The target is human Sushi domain-containing protein 2 (SUSD2).

Target sequence: RLASAFGDPHFVTFDGTNFTFNGRGEYVLLEAALTDLRVQARAQPGTMSNGTETRGTGLTAVAVQEGNSDVVEVRLANRTGGLEVLLNQEVLSFTEQSWMDLKGMFLSVAAGDRVSIMLASGAGLEVSVQGPFLSVSVLLPEKFLTHTHGLLGTLNNDPTDDFTLHSGRVLPPGTSPQELFLFGANWTVHNASSL

Starting nanobody, numbered sequentially along the chain, as is the target: EVQLVESGGGLVQPGGSLRLSCAASGFTFSSYAMSWVRQAPGKGLEWIGRIYSGGSESYNPSLKSLVTISRDNSKNTLYLQMNSLRAEDTATYYCARHPWGYSYGSFDYWGQGTTVTVSS

Modelled complex:
Amino acid sequence: RLASAFGDPHFVTFDGTNFTFNGRGEYVLLEAALTDLRVQARAQPGTMSNGTETRGTGLTAVAVQEGNSDVVEVRLANRTGGLEVLLNQEVLSFTEQSWMDLKGMFLSVAAGDRVSIMLASGAGLEVSVQGPFLSVSVLLPEKFLTHTHGLLGTLNNDPTDDFTLHSGRVLPPGTSPQELFLFGANWTVHNASSL
Amino acid sequence: EVQLVESGGGLVQPGGSLRLSCAASGFTFSSYAMSWVRQAPGKGLEWIGRIYSGGSESYNPSLKSLVTISRDNSKNTLYLQMNSLRAEDTATYYCARHPWGYSYGSFDYWGQGTTVTVSS
Repeated sequence: RLASAFGDPHFVTFDGTNFTFNGRGEYVLLEAALTDLRVQARAQPGTMSNGTETRGTGLTAVAVQEGNSDVVEVRLANRTGGLEVLLNQEVLSFTEQSWMDLKGMFLSVAAGDRVSIMLASGAGLEVSVQGPFLSVSVLLPEKFLTHTHGLLGTLNNDPTDDFTLHSGRVLPPGTSPQELFLFGANWTVHNASSL
Repeated sequence: EVQLVESGGGLVQPGGSLRLSCAASGFTFSSYAMSWVRQAPGKGLEWIGRIYSGGSESYNPSLKSLVTISRDNSKNTLYLQMNSLRAEDTATYYCARHPWGYSYGSFDYWGQGTTVTVSS
């Protein structure tokens, strides 16, 4: 099952719910206890070529760890507009080969603007450049059914509980834009939880 | 008054199993994520895992194969099942509550702890 986050940023949950959340900070996209999978993203204003900030926010970095895997971060490269990949906070080089077999995951890169990550569980991430921001897609095997939380929602074939707060409280269908912002802010990553 | 009271600790032989309980009162237990944390003698705090109000679980990767966290919202009780216990699992075990909007390492209420001793 596929979920995505892109643009300003626009989210499509695993069960197909669409929403926009213009937060600033670090957020939990996905937590799945089945494999101890954690995906976090940084949202911030973009920088235009003239040095000014964009009006809205978008994703500029994403980090992933599953169980005892290495911690991988994919972020916008400051100068080139492409992507950098960090392994445990150190930048990797793909000049010699377009792939790496890491602890608990397999990485491949394409054209400096797309990174694919395959995790030991069969979960996958694809990260690409989209304007001043990242586009992130997360693919989960069916074994994750009923095991996900975060901004990408619960994977249970029922979109009515995709706005589940950290506490487990579910916001009702028809939630207003103001309430959607509260849902997004509820999944803020704080210092001790940052990857 | 928020209260968390751990129980079920004691002396257990190596290779044994033990289930700890944490009785919660003074708040809507079903609305809060809860964690177990332990502290071995002379050591710092070690996070064991958490269970979200919806039942999803997350564990310290180094302990994941040894422990299972569960909750019974109808009894306002958090549980920690520990198996194949070793001497290094000797510690005081605490339950702790996450505030709404919490970070991973932030807890607003703690129990007094229950002591587990693994010794032959």

Every structure and every effect on binding described here comes from computation, and none from experiment.

The first variant changes the binder's tyrosine 52 to threonine in CDR2, and the predicted effect on binding is neutral. The starting design, which is our template, has no reliable placement on SUSD2, and trading an aromatic ring for a small polar side chain does not give it one. The swap is dropped.

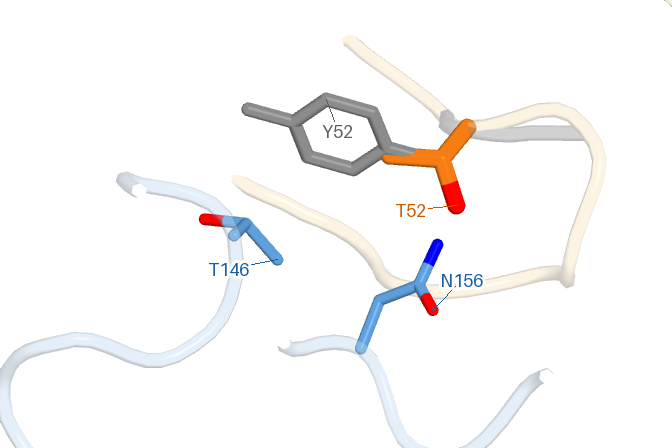
Tyrosine 52 to threonine, with the old side chain in gray, the new one in orange, and target residues Thr146 and Asn156 in blue. Each close-up shows one of several predicted models, with close polar atoms joined by dashes; a bond that most other predictions lack is treated as absent in the text.

The thing to know about tryptophan 100 to arginine, in CDR3, is that it leaves predicted binding as poor as before. Neither the ring nor the positive charge yields a dependable complex, so there are no contacts to compare. The template stays.

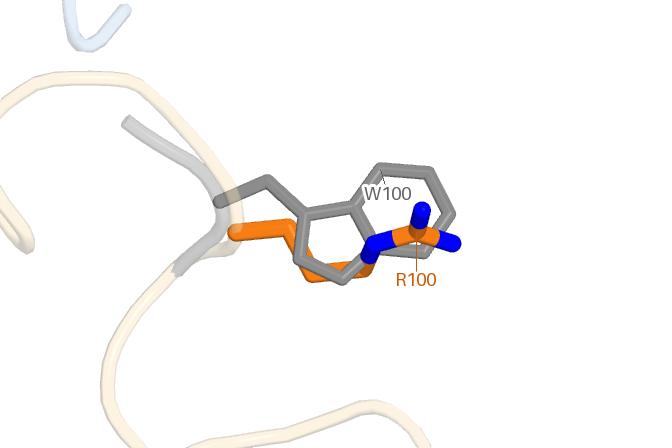
Tryptophan 100 to arginine, with no target residue near enough to draw.

After alanine 33 to serine in CDR1 and glycine 101 to tryptophan in CDR3, expected binding is unchanged. Even with an added hydroxyl and a large aromatic group, the binder's position remains uncertain, and neither swap is kept.

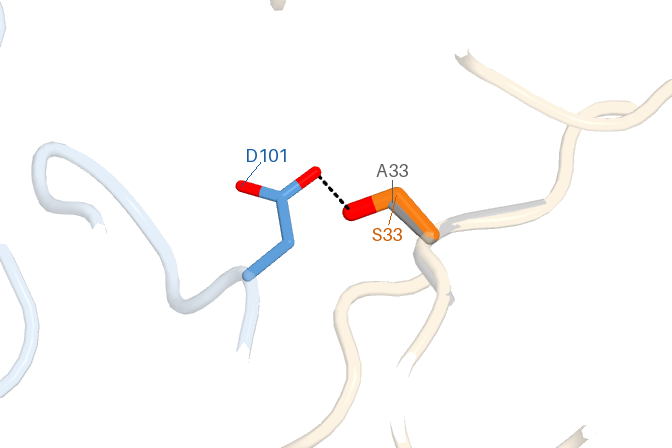
Alanine 33 to serine, shown with target Asp101.

Compared with the template, the variant combining glycine 105 to proline and serine 106 to glutamate ranks equally poorly for predicted binding. Proline restricts the CDR3 backbone and glutamate adds a negative charge, but no convincing complex emerges. We continue from the starting design.

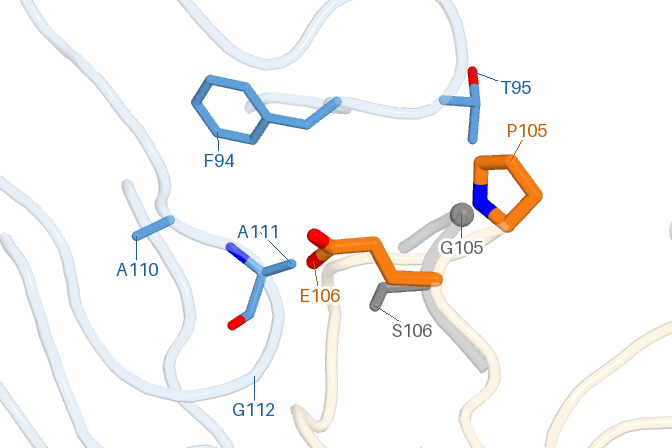
Glycine 105 to proline and serine 106 to glutamate, shown with target Phe94, Thr95, Ala110, Ala111 and Gly112.

With serine 53 to alanine, serine 58 to aspartate and glycine 101 to tryptophan in place, the nanobody is predicted to bind far better. It now takes up a definite position. In CDR2, Ala53 rests against target Met100 and Asp101 and forms a backbone-to-backbone hydrogen bond with the latter. A small side chain suits such a close approach to a target strand. The binder's Asp58 forms a salt bridge with Lys103 in the adjoining target loop.

The binder's Trp101 has no persistent contact, and it did not help when paired with Ser33 earlier. This suggests that the CDR2 swaps matter most, although neither is tested alone. All three enter the template.

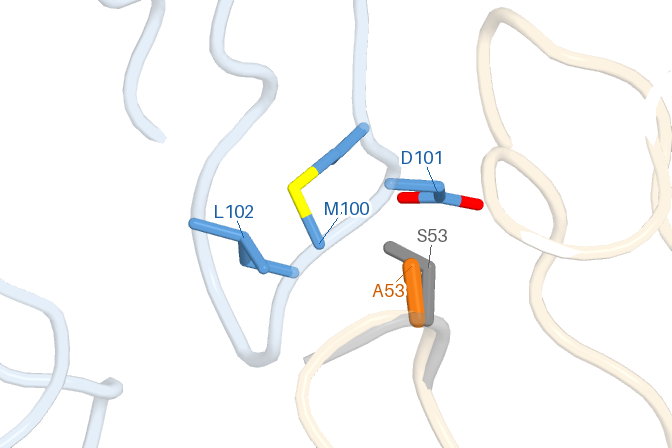
Serine 53 to alanine, shown with target Met100, Asp101 and Leu102.

Tyrosine 52 to arginine is likely a large setback for modelled binding. The template's Tyr52 lies against target Leu102 and Lys103, whereas the arginine variant cannot be placed reliably. A ring offers a broad surface to leucine and to the hydrocarbon stem of lysine. Arginine probably fits that surface less well, and it brings a positive charge near another. Tyr52 stays.

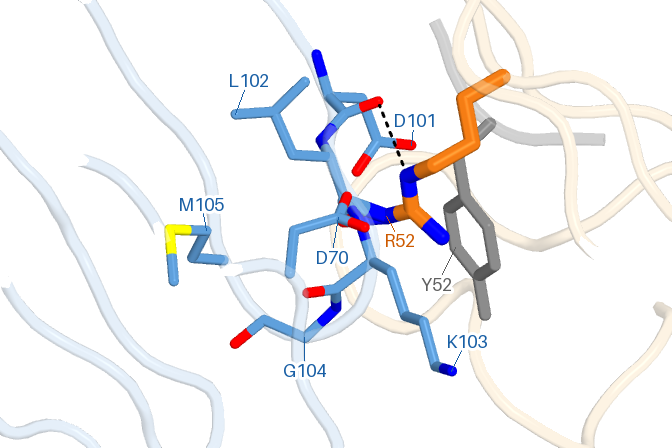
Tyrosine 52 to arginine, shown with target Asp70 and the stretch from Asp101 to Met105.

For alanine 33 to serine, glutamate 57 to threonine and glycine 105 to aspartate together, the call on predicted binding is neutral. The binder's Ala33 simply rests on target Asp101, while Ser33 hydrogen bonds to both its backbone and its side chain. Binder position 57 only grazes target Lys103 before and after, and position 105 makes no lasting contact either way. New hydrogen bonds need not bring a net gain, perhaps because polar groups must give up water to form them. The template is unchanged.

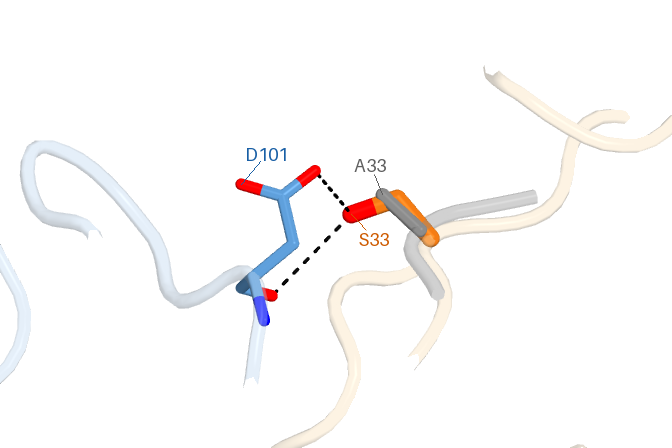
Alanine 33 to serine, shown with target Asp101.

Pairing alanine 33 to serine with tyrosine 109 to isoleucine greatly weakens the computed interaction, and the binder loses its defined position. Ser33 is tolerated in the previous variant, so suspicion falls on Ile109. Yet the binder's Tyr109 has no stable contact with the target, so the contacts do not explain the loss. Its ring may help support the shape of CDR3. Both swaps are discarded.

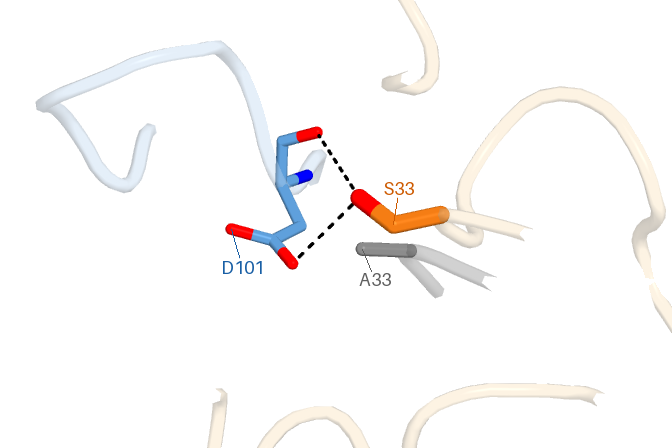
Alanine 33 to serine in this variant, shown with target Asp101.

After alanine 33 to serine, tryptophan 100 to arginine and tyrosine 102 to glycine, predicted binding improves. Ser33 replaces simple packing on target Asp101 with a hydrogen bond. Arg100 lies against target Trp99 and Phe106, as the tryptophan did, and its long chain and flat, charged tip suit aromatic neighbours. Binder position 102 has no regular partner before or after, but the binder's Trp101 now reaches target Ala120.

Glycine may give CDR3 the freedom to bring that ring in, though the gain cannot be assigned to one swap. Notice that Arg100 made no difference in the starting design, which had no settled interface to refine. This variant becomes the template.

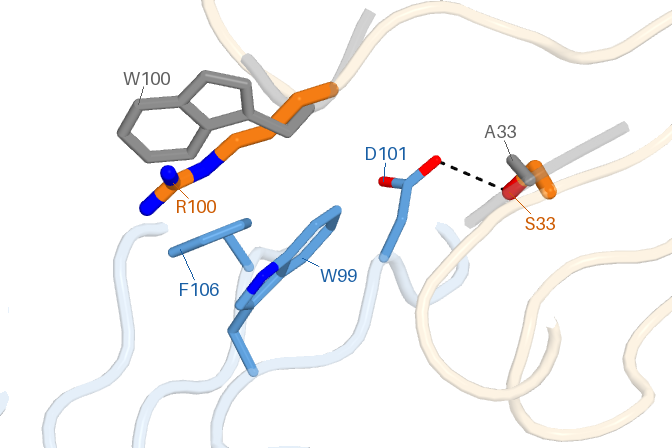
Tryptophan 100 to arginine and alanine 33 to serine, shown with target Trp99, Asp101 and Phe106.

Set against this template, glutamate 57 to threonine ranks about equally for expected binding. The binder's Glu57 has no consistent contact, and Thr57 merely brushes target Lys103. The position seems peripheral, and glutamate is retained.

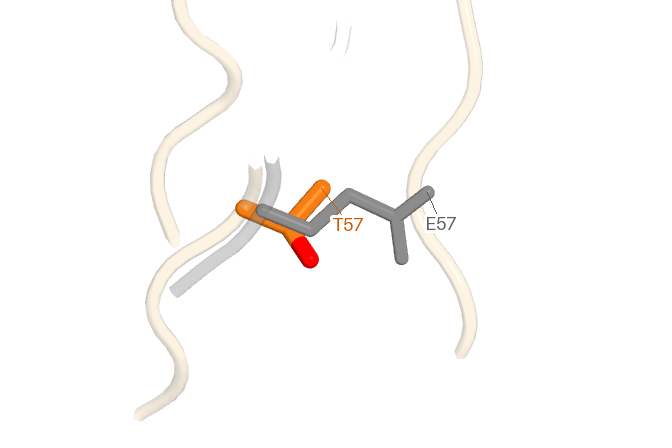
Glutamate 57 to threonine, with no target residue within drawing distance.

With tyrosine 52 to isoleucine, arginine 100 to phenylalanine and tryptophan 101 to leucine in place, the nanobody is expected to bind far worse. In the template, Tyr52 covers target Leu102 and Lys103, and Arg100 meets target Trp99 and Phe106. The binder's Trp101 spreads over target Gly104, Met105, Phe106, Leu119 and Ala120. The variant has no trustworthy placement at all. Every replacement is hydrophobic, which suggests that greasiness cannot stand in for shape, but we cannot tell which swap does the damage. None is kept.

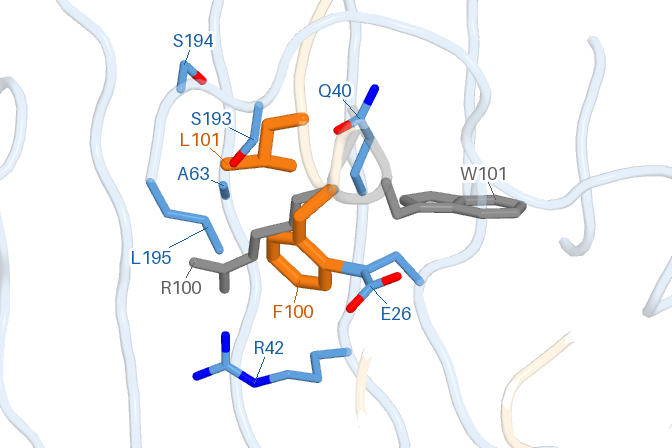
Tryptophan 101 to leucine and arginine 100 to phenylalanine, shown with target Glu26, Gln40, Arg42, Ala63 and Ser193 to Leu195.

Glycine 105 to aspartate is likely a slight improvement in computed binding. Neither residue at this binder position holds a contact with the target, so the contacts offer no explanation. Aspartate might limit the flexibility of CDR3, but any such benefit is modest and may depend on context, since the same swap was part of a neutral variant earlier. Asp105 joins the template.

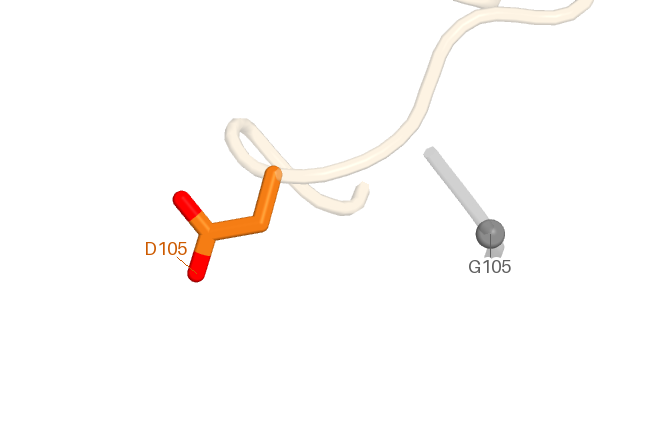
Glycine 105 to aspartate, with no target residue close enough to show.

For tryptophan 101 to isoleucine, the verdict on predicted binding is neutral. The binder's Trp101 now touches target Met105, Phe106, Met118, Leu119 and Ala120. The smaller Ile101 keeps only Phe106, while the binder's Thr28 gains a contact with target Glu96. That gain may offset the loss, or the ring's wider reach may contribute less than it appears to. The template keeps tryptophan.

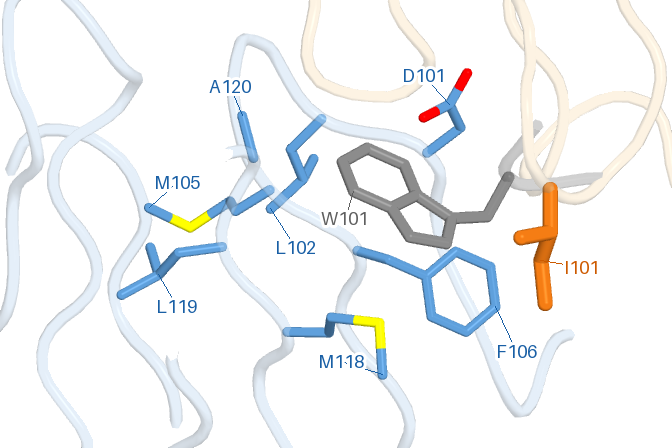
Tryptophan 101 to isoleucine, shown with target residues including Met105, Phe106, Met118, Leu119 and Ala120.

The point about serine 56 to tyrosine with arginine 100 to methionine is that the pair sharply weakens the modelled interaction. The template's Ser56 hydrogen bonds to target Asp70 and sits against Lys103, while its Arg100 lies on target Trp99 and Phe106. After the swaps, no reliable complex remains. Tyrosine may be too bulky for the serine's place, and methionine lacks arginine's charged tip, so either or both could be responsible. The template stands.

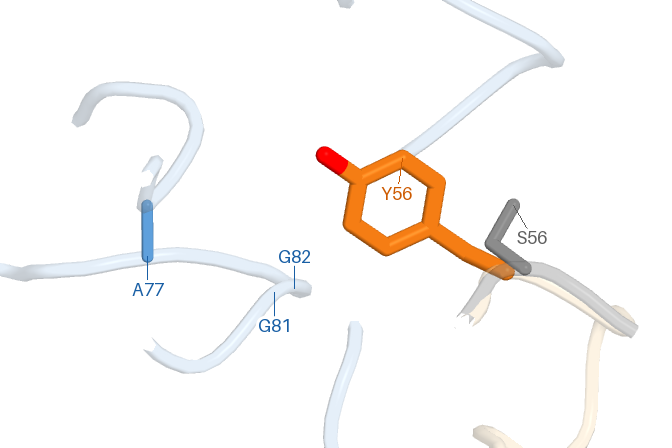
Serine 56 to tyrosine, shown with target Ala77, Gly81 and Gly82.

The best design overall therefore carries Ser33, Ala53, Asp58, Arg100, Trp101, Gly102 and Asp105. It is predicted to bind far better than the starting nanobody, with moderate confidence in the modelled interface.

Final sequence: EVQLVESGGGLVQPGGSLRLSCAASGFTFSSYSMSWVRQAPGKGLEWIGRIYAGGSEDYNPSLKSLVTISRDNSKNTLYLQMNSLRAEDTATYYCARHPRWGSYDSFDYWGQGTTVTVSS

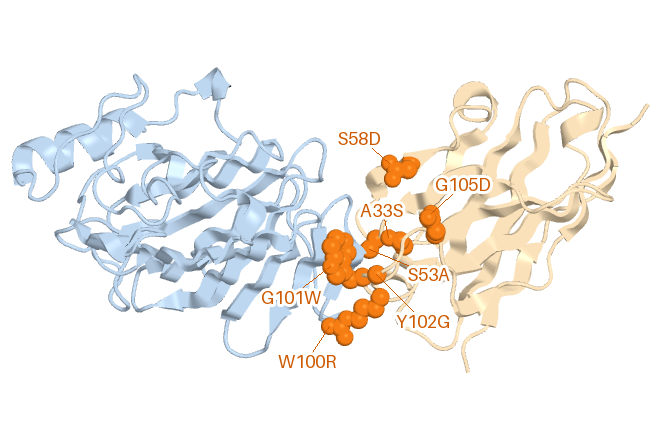
The whole final complex, with the target in pale blue, the binder in pale orange, and side chains that differ from the start as orange spheres.

The predictions favor a binder that follows the target strand from Trp99 to Leu102 and engages Lys103 just beyond it. CDR2 appears central. It does best with an aromatic Tyr52 against target Leu102 and Lys103, a small Ala53 where the backbones meet, a small polar Ser56 for target Asp70, and an acidic Asp58 for Lys103. In CDR1, Ser31 and Ser33 hydrogen bond to the strand and Tyr32 leans on target Trp99, while Thr28 and Ser30 meet the target loop at Glu96 and Gln97.

In CDR3, the favored combination puts Arg100 against target Trp99 and Phe106 and a hydrophobic residue at binder position 101, where tryptophan and isoleucine fare alike. Gly102 accompanies them, and Asp105 adds a slight predicted benefit without a lasting contact. The predictions argue against arginine at binder position 52 and against replacing the packing residues at 52, 100 and 101 all at once. Less certainly, because these swaps come only in combinations, they also discourage a bulky residue at 56, phenylalanine or methionine at 100, and the loss of Tyr109.